# Side-chain preferences of a nanobody against an LpdD-like protein

The surface covered by this nanobody is mostly helical, with small and medium nonpolar side chains lying among several glutamates. It belongs to an LpdD-like chaperone-like domain-containing protein from Eubacteriales, and the sequence used here may be a single domain of that protein. All structures and binding effects described here are computed predictions, not experimental measurements.

Target sequence: MPQAEFRYEEEQLKIEIQWMGEDLCIRFYGGDRGHIGSIAMAEPRPSLTGSGQTSATVSVYTYSGHKDDIVASSVAREVAAELNRKCVVIVGIHYDHFTQERLAAVNRIAAQIPVMAEEAYGAIH

Starting nanobody (VHH) sequence: QLQLVESGGGLVQAGGSMRLSCAASRNLRLYEVGWHRQAPGKQRELVAKILIFYDYLADSVKGRFTISRDNTKNTVYLQMNSLKVEDTAVYYCAAYRAFSDREYWGQGTQVTVSS

Folding the sequences together gives this model.
Amino acid sequence: MPQAEFRYEEEQLKIEIQWMGEDLCIRFYGGDRGHIGSIAMAEPRPSLTGSGQTSATVSVYTYSGHKDDIVASSVAREVAAELNRKCVVIVGIHYDHFTQERLAAVNRIAAQIPVMAEEAYGAIH
Amino acid sequence: QLQLVESGGGLVQAGGSMRLSCAASRNLRLYEVGWHRQAPGKQRELVAKILIFYDYLADSVKGRFTISRDNTKNTVYLQMNSLKVEDTAVYYCAAYRAFSDREYWGQGTQVTVSS
């Protein structure tokens, strides 16, 4: 069934953003092959400092995988805080040889996901 | 309209430190913000950039410069340590968002490193 979905691919890495109402499901996967490595769940909350900024509470479940849990939690936190919506982020990136260049690319592309989510959210609403 | 204003430049002795600030008229959280520099007679070059939890430093400044942001002040900083005469340039702050053709630039701040 067709649903509203944003898709993006760069350097063998795929990003898919799907909405469940106004909440987000995000998949970030690929490399030599994709899988399910880690799942982060985020809920927005007011900052504890009283600054008026939104922050997020994050829970992470990790099956296996190198860096996937850190990436999943980082993306989930930023998306939930920026959009003030619940989100789930599923990360599964595998390379047979995980070089420094590939790790840098994963981190750079992961940092773009909150931007993609905000842009795609604005386009639908 | 996003407006960027650089500050913190000036004259400094080689080996010294200086912090540049890029103050924005609105929130920079989802903007990729970069510092570029242009020495006399040279092309403008990227020095550092930051997006959320990702940063980049050019090889020529790694270990000497750091980039950071304070979203509560809508400000991005470039901390410059162990300055060299070749760091002398006008430093520009620039911002853009992914999937946008629009770029925003400040007017620049002069950094002069004397021997």
């Amino acid at each position: 069934m067709p649903q509203a979905e944003f898709r993006y691919e760069e350097e063998q890495l795929k990003i898919e953003i799907q909405w469940m109402g106004e909440d987000l499901c995000i998949r970030f996967y690929g490399g030599d092959r994709g899988h399910i490595g880690s799942i982060a769940m985020a809920e927005p909350r007011p900052s504890l400092t009283g600054s008026g900024q939104t922050s997020a509470t994050v829970s992470v479940y990790t099956y296996s995988g190198h860096k996937d849990d850190i990436v999943a939690s980082s993306v989930a936190r930023e998306v939930a805080a920026e959009l003030n919506r619940k989100c789930v982020v599923i990360v599964g990136i595998h390379y047979d040889h995980f070089t420094q260049e590939r790790l840098a690319a994963v981190n750079r592309i992961a940092a773009q996901i909150p931007v993609m989510a905000e842009e795609a959210y604005g386009a639908i609403h | 309209q996003l407006q960027l204003v650089e500050s913190g430049g000036g004259l400094v002795q080689a080996g010294g430190s200086m912090r540049l600030s890029c103050a924005a008229s609105r929130n920079l959280r989802l903007y990729e913000v970069g510092w570029h520099r242009q020495a006399p007679g040279k092309q403008r070059e990227l020095v550092a950039k930051i997006l959320i939890f990702y940063d980049y430093l050019a090889d020529s400044v790694k270990g000497r410069f750091t980039i950071s942001r304070d979203n509560t002040k809508n400000t991005v900083y470039l901390q410059m340590n162990s300055l060299k005469v070749e760091d002398t340039a006008v430093y520009y702050c620039a911002a853009y968002r992914a999937f946008s053709d629009r770029e925003y630039w400040g007017q620049g701040t002069q950094v002069t490193v004397s021997s």

Residues are numbered sequentially along each chain, not by an antibody scheme. In the starting design, CDR1 contributes R29, which forms salt bridges with target E78 and E82, and L30, which lies against target E82, P114, V115 and E118. CDR2 places L51, I52, F53 and Y54 across the helical surface around target E78 and A111. In CDR3, R97 pairs with target E118 and E119, while F99 rests on target Y8 and M116. Each mutant is made from, and compared with, the best design so far, called the incumbent.

## The loops facing target E119 and E78

With S100R in CDR3, computed binding goes up sharply. The serine has no steady contact with the target, whereas the arginine reaches target E119, lies against it and forms a salt bridge. A long, positively charged side chain appears to suit this acidic spot, enough to outweigh the loss of the salt bridge between binder R97 and target E118. The mutant becomes the incumbent.

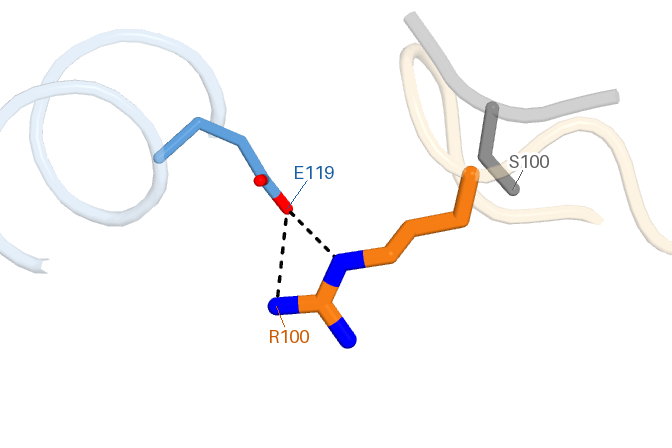
The S100R substitution, with the old side chain in gray, the new one in orange and target E119 in blue. Each close-up shows one of several predicted models, with close polar atoms joined by dashes; some don't hold up in repeat predictions, and the text doesn't count them.

I52S, in CDR2, leaves computed binding essentially unchanged. Isoleucine touches target E78 and P114; serine gives up P114 but stays against E78 and forms a hydrogen bond to it. Binder R29 also settles against target E82. These gains plausibly offset the lost nonpolar contact, and the incumbent keeps I52.

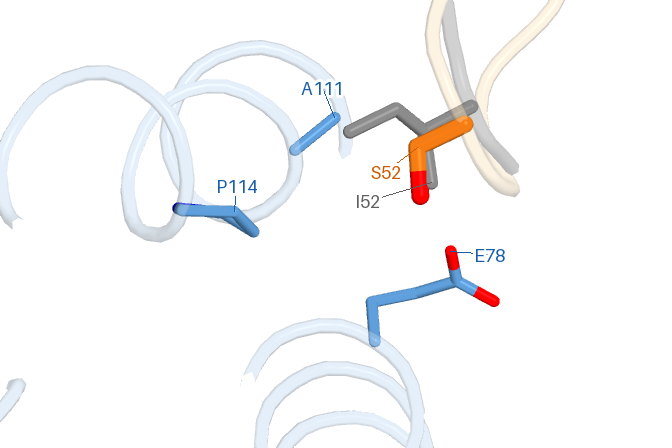
I52S beside target E78, A111 and P114.

The modelled interface also holds level with I52N. Asparagine loses target P114, contacts E78 and A111, and hydrogen bonds to the backbone of A111, while binder R29 again gains contact with target E82. Position 52 thus seems to accept a small polar residue that finds a hydrogen-bonding partner, though with no net benefit. The substitution is not carried forward.

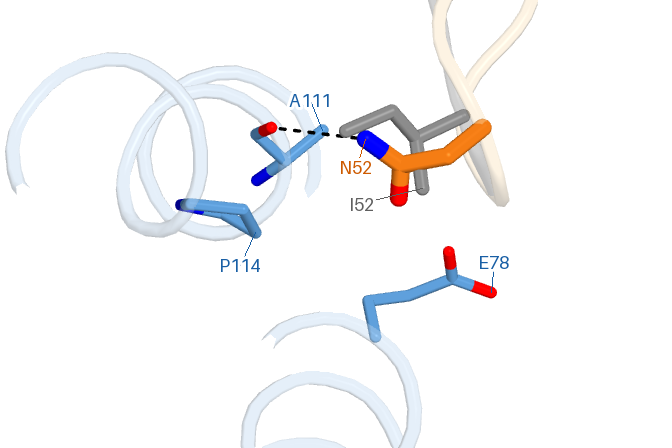
I52N with target E78, A111 and P114.

In CDR3, A98V makes no appreciable difference to computed binding. Alanine only grazes target Q112, V115 and E119, and the larger valine makes a definite contact with V115. However, binder R100 no longer lies closely against target E119, so one contact may simply be traded for another. The incumbent stands.

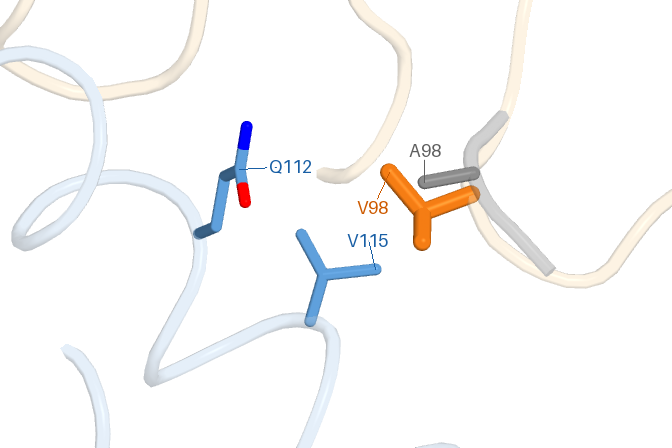
A98V near target Q112 and V115.

## The helical surface around target A111 and V115

F53Y, in CDR2, makes the modelled interface deteriorate severely. The incumbent's phenylalanine sits among target S74, V75, E78, A110 and A111, but the tyrosine mutant cannot be placed reliably on the target. The only chemical difference is a hydroxyl at the tip of the ring, which suggests that this largely nonpolar site lacks either the room or a hydrogen-bonding partner for it. F53 is retained.

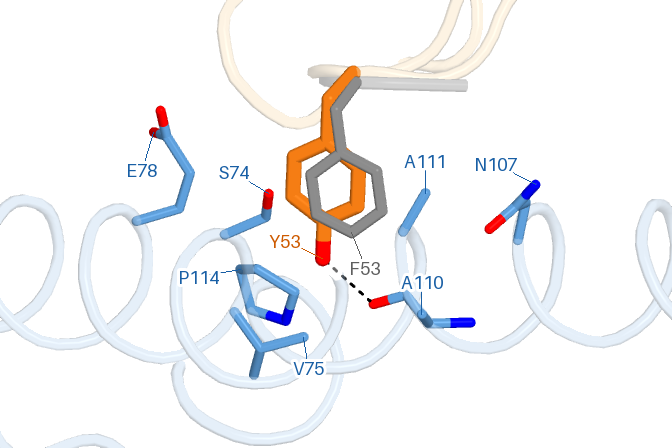
F53Y among target residues including S74, V75, E78, A110 and A111.

Computed binding goes up with A98P in CDR3. Proline turns alanine's glancing contacts into firm packing against target V115. Nearby, binder F99 gains contact with target Q112, and both F99 and R100 lose their packing against target E119. Since valine also reaches V115 without benefit, that contact alone is an unlikely explanation. Proline restricts the backbone and may hold the loop in a shape that suits the helix. The incumbent is now A98P/S100R.

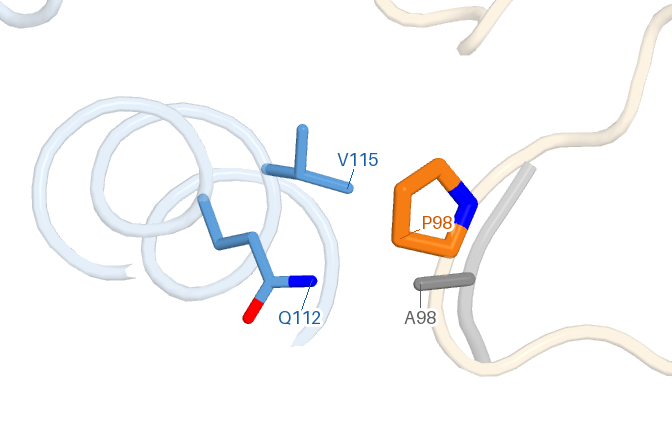
A98P alongside target Q112 and V115.

L51W, in CDR2, sends computed binding steeply down. Leucine rests on target A111 and Q112, whereas the tryptophan mutant has no dependable bound arrangement from which to read contacts. A rigid indole may be too bulky for the space between loop and helix, and the mutant is set aside.

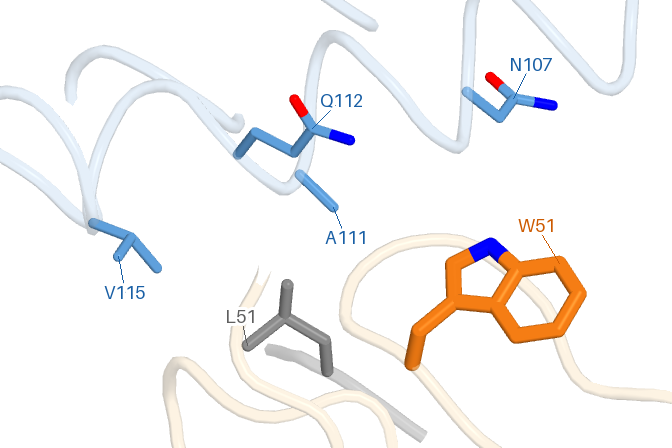
L51W with target N107, A111, Q112 and V115.

Under L51E, the modelled interface deteriorates greatly. Leucine's contacts with target A111 and Q112 give way to an uncertain placement of the whole nanobody. Glutamate is much closer to leucine in size, so the likelier problem is chemical: a carboxylate is costly to remove from water, and neither target residue offers a compensating charge. The incumbent is unchanged.

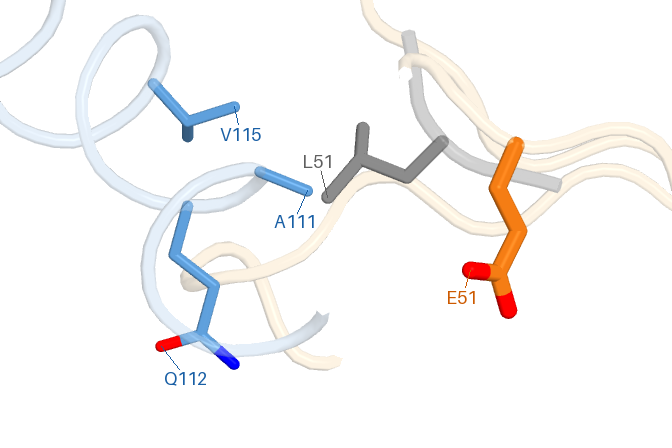
L51E facing target A111, Q112 and V115.

The L51A mutant shows a large drop in computed binding. It yields no trustworthy complex, and a methyl group is probably too short to cover target A111 and Q112 as leucine does. Taken together, the larger, charged and smaller replacements suggest that position 51 needs a nonpolar side chain of about leucine's size. L51 stays.

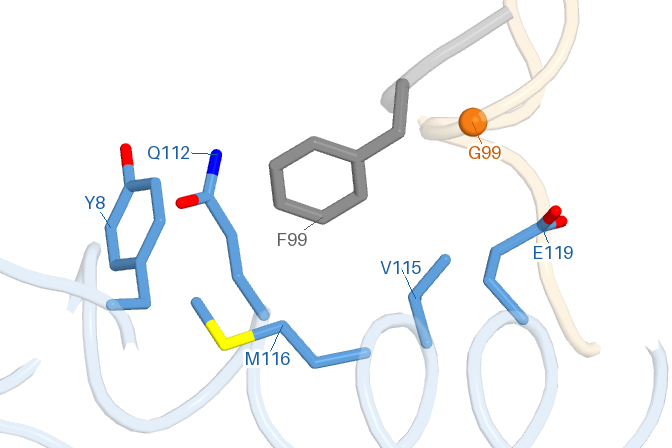
L51A opposite target A111, Q112 and V115.

## The aromatic contacts of CDR2 and CDR3

With F99G in CDR3, computed binding goes down dramatically. In the incumbent, the phenyl ring spans target Y8, on a strand, and Q112, V115 and M116, on a helix. Without it, the nanobody's position on the target is poorly defined. Glycine both removes this packing surface and makes the backbone more flexible, and either effect could contribute. F99 is kept.

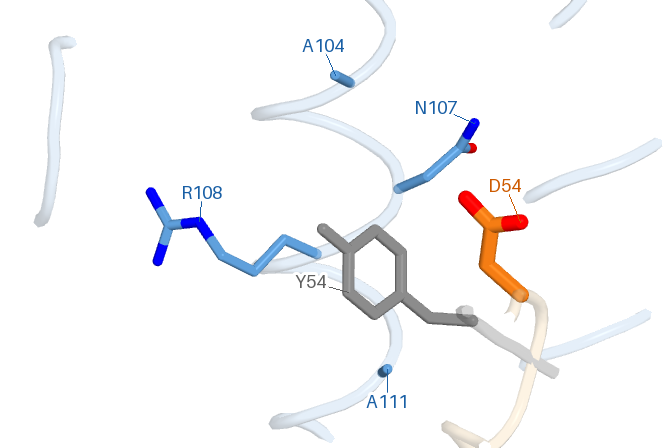
F99G laid onto the earlier design's pose, with target Y8, Q112, V115, M116 and E119.

Y54D, in CDR2, causes a major deterioration of the modelled interface. Tyrosine lies against target N107 and R108, and no reliable complex emerges with aspartate. Although an acidic residue might seem a natural partner for R108, the result suggests that a broad ring against these side chains is worth more than a short one of opposite charge. The incumbent retains Y54.

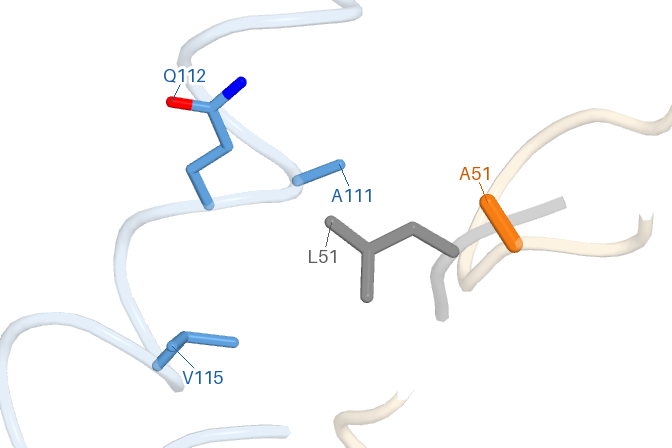
Y54D near target A104, N107, R108 and A111.

Computed binding goes down with F53W at the neighbouring position. Tryptophan touches the same target residues as phenylalanine, namely S74, V75, E78, A110 and A111, so the contacts do not explain the loss. The penalty is milder than for tyrosine, which argues against size alone; the shape of the ring and the position of any polar group may also matter. Phenylalanine remains in place.

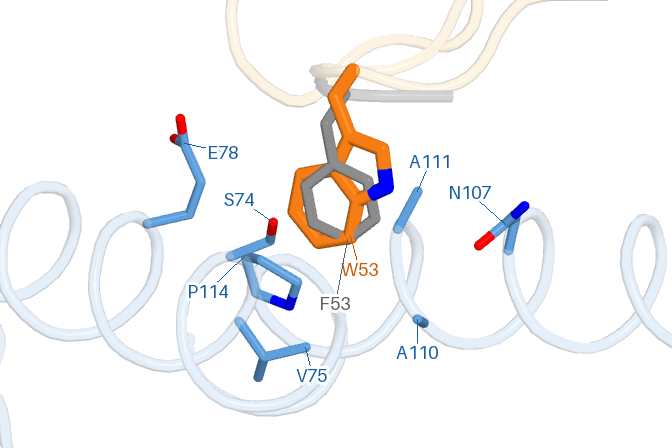
F53W among target residues including S74, V75, E78, A110 and A111.

In CDR3, F99M makes the modelled interface deteriorate sharply. Methionine keeps target M116 and picks up F6 and E119, but loses Y8, Q112 and V115. Binder R97 regains its salt bridge with target E118, which evidently does not compensate. Hydrophobicity alone appears insufficient here, perhaps because a flexible chain cannot reproduce the flat face of the ring. The mutant is not adopted.

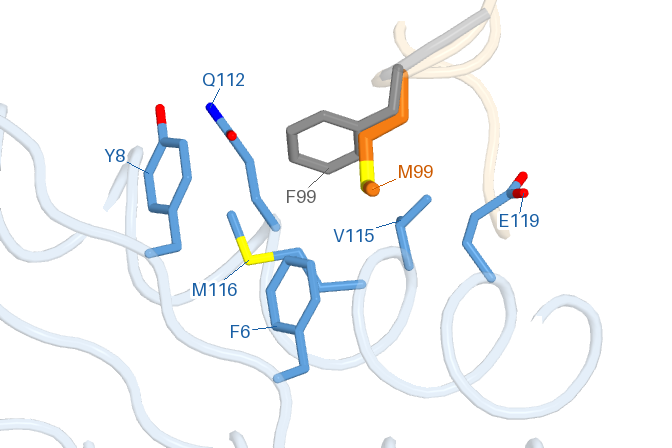
F99M with target F6, Y8, Q112, V115, M116 and E119.

## The acidic helix at target E78 and E82

R29I, in CDR1, brings computed binding far down. The incumbent's arginine forms a salt bridge with target E82, while the isoleucine mutant has no well-defined binding mode. A short, branched hydrocarbon offers neither the reach nor the charge to pair with that glutamate, which probably accounts for the loss. R29 is preserved.

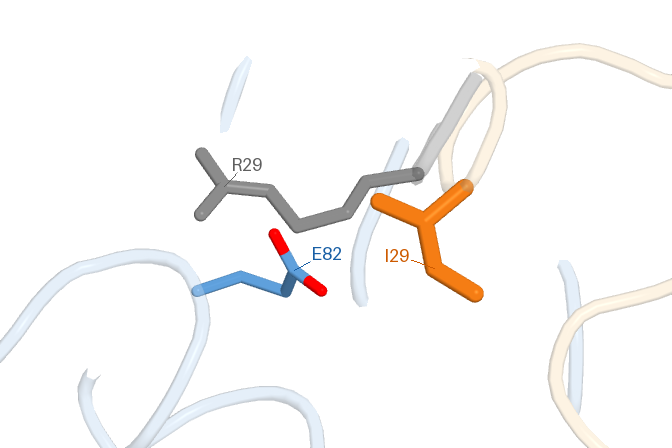
R29I laid onto the earlier design's pose, beside target E82.

The modelled interface improves with I52L in CDR2. Both isomers contact target E78 and P114, so the contacts alone do not account for the gain. Leucine branches one carbon farther from the backbone and may fit the same space with less strain. This substitution is carried forward, making the incumbent I52L/A98P/S100R.

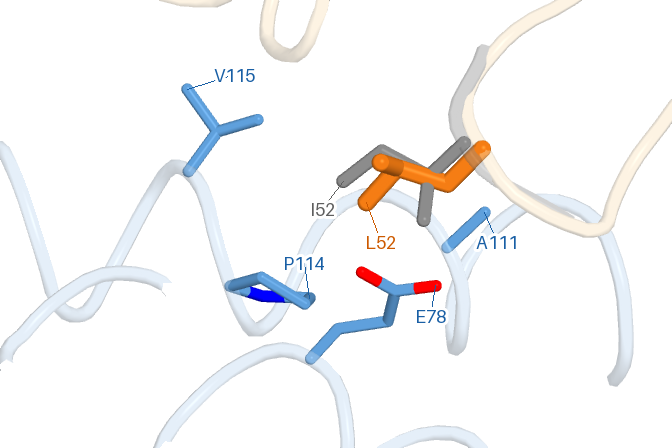
I52L with target E78, A111, P114 and V115.

## Along the helix from target A104 to E119

F99T, in CDR3, takes computed binding down. Threonine contacts target E119 in place of the ring's partners Y8, Q112, V115 and M116. Elsewhere, binder R97 recovers its salt bridge to target E118, and binder P98 gains target Q112. The loss is smaller than with glycine or methionine, although those were compared with a different incumbent. All three results are consistent with a preference for the ring, and F99 stays.

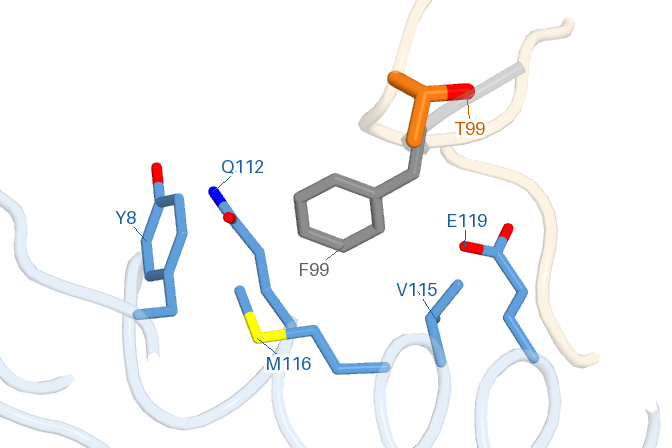
F99T with target Y8, Q112, V115, M116 and E119.

With Y54L in CDR2, the modelled interface deteriorates severely. Leucine keeps target N107 but loses R108, and lies instead against L103 and A104, about a turn along the helix. These nonpolar contacts apparently cannot replace what tyrosine provides beside R108, so the incumbent is retained.

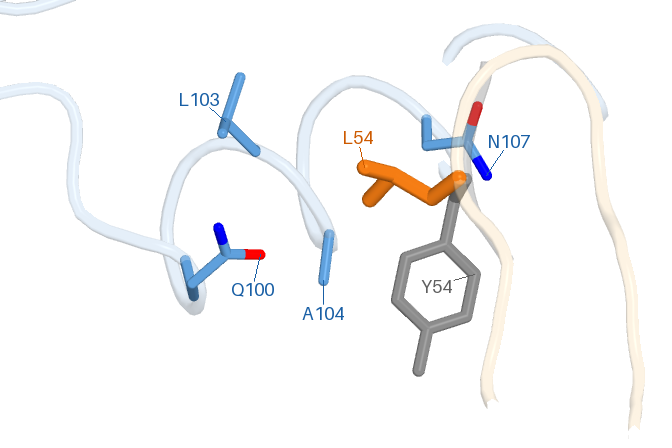
Y54L with the old binder laid onto the new pose, showing target Q100, L103, A104 and N107.

Computed binding falls steeply for Y54P. Tyrosine's contacts with target N107 and R108 have no clear counterpart, because the mutant cannot be positioned with confidence. Like aspartate and leucine, proline removes the aromatic ring, and it may also distort the CDR2 backbone. Y54 is kept.

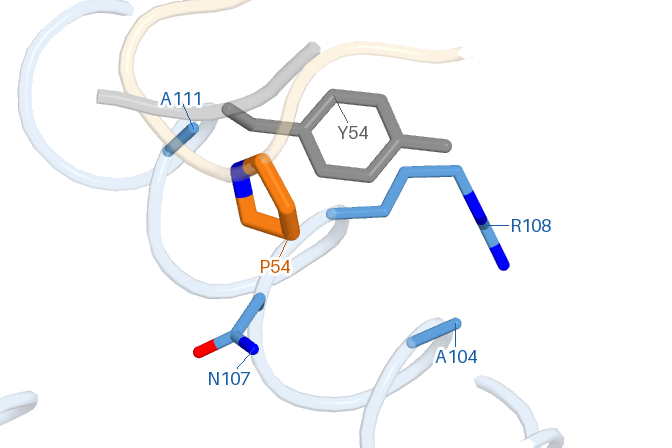
Y54P laid onto the earlier design's pose, with target A104, N107, R108 and A111.

L52W, also in CDR2, produces a large deterioration of the modelled interface. Tryptophan keeps leucine's contacts with target E78 and P114 and adds E82 and A111, but binder R29 loses its salt bridge to target E78. The indole probably crowds the acidic patch that R29 uses, showing how a side chain can touch more of the target at a neighbour's expense. L52 remains.

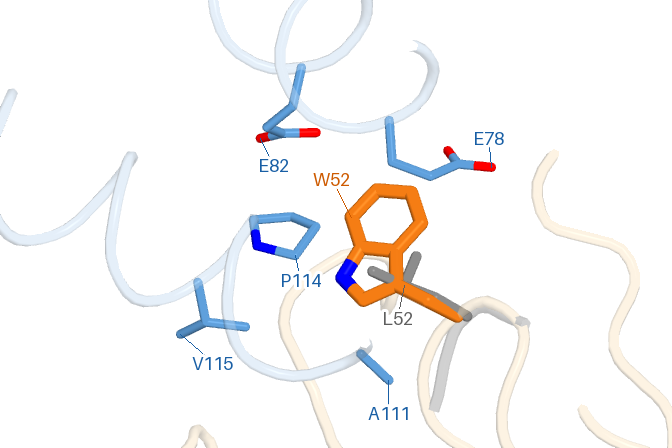
L52W with target E78, E82, A111, P114 and V115.

## The interface as a whole

The highest-ranked design in the series is I52L/A98P/S100R. Its computed binding is far above that of the starting nanobody, and its interface is predicted with confidence.

Final sequence: QLQLVESGGGLVQAGGSMRLSCAASRNLRLYEVGWHRQAPGKQRELVAKILLFYDYLADSVKGRFTISRDNTKNTVYLQMNSLKVEDTAVYYCAAYRPFRDREYWGQGTQVTVSS

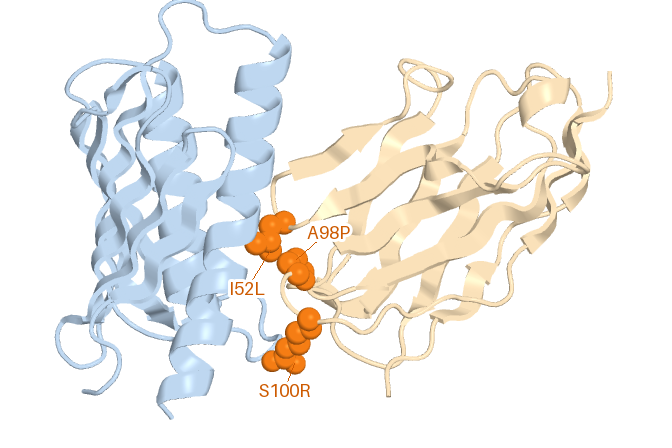
The whole final complex, with the target in pale blue, the binder in pale orange and the side chains of I52L, A98P and S100R as orange spheres.

Against this target, the predictions favor closely fitted nonpolar and aromatic side chains flanked by positive charges. In CDR2, they favor leucine at 51 against target A111 and Q112, phenylalanine at 53 between the helices, and tyrosine at 54 against target N107 and R108. Binder position 52 is more permissive, tolerating serine or asparagine but doing best with leucine. In CDR3, proline at 98 and phenylalanine at 99 are preferred over the patch around target V115. On the flanks, binder R29 pairs with target E78 and E82, and binder R100 with target E119. Binder L30 and R97 also make contact, but their preferences are untested.

The predictions disfavor tryptophan at binder positions 51 to 53, a small or acidic residue at 51, a ring hydroxyl at 53, loss of the aromatic ring at 54 or 99, and a hydrocarbon in place of the arginine at 29.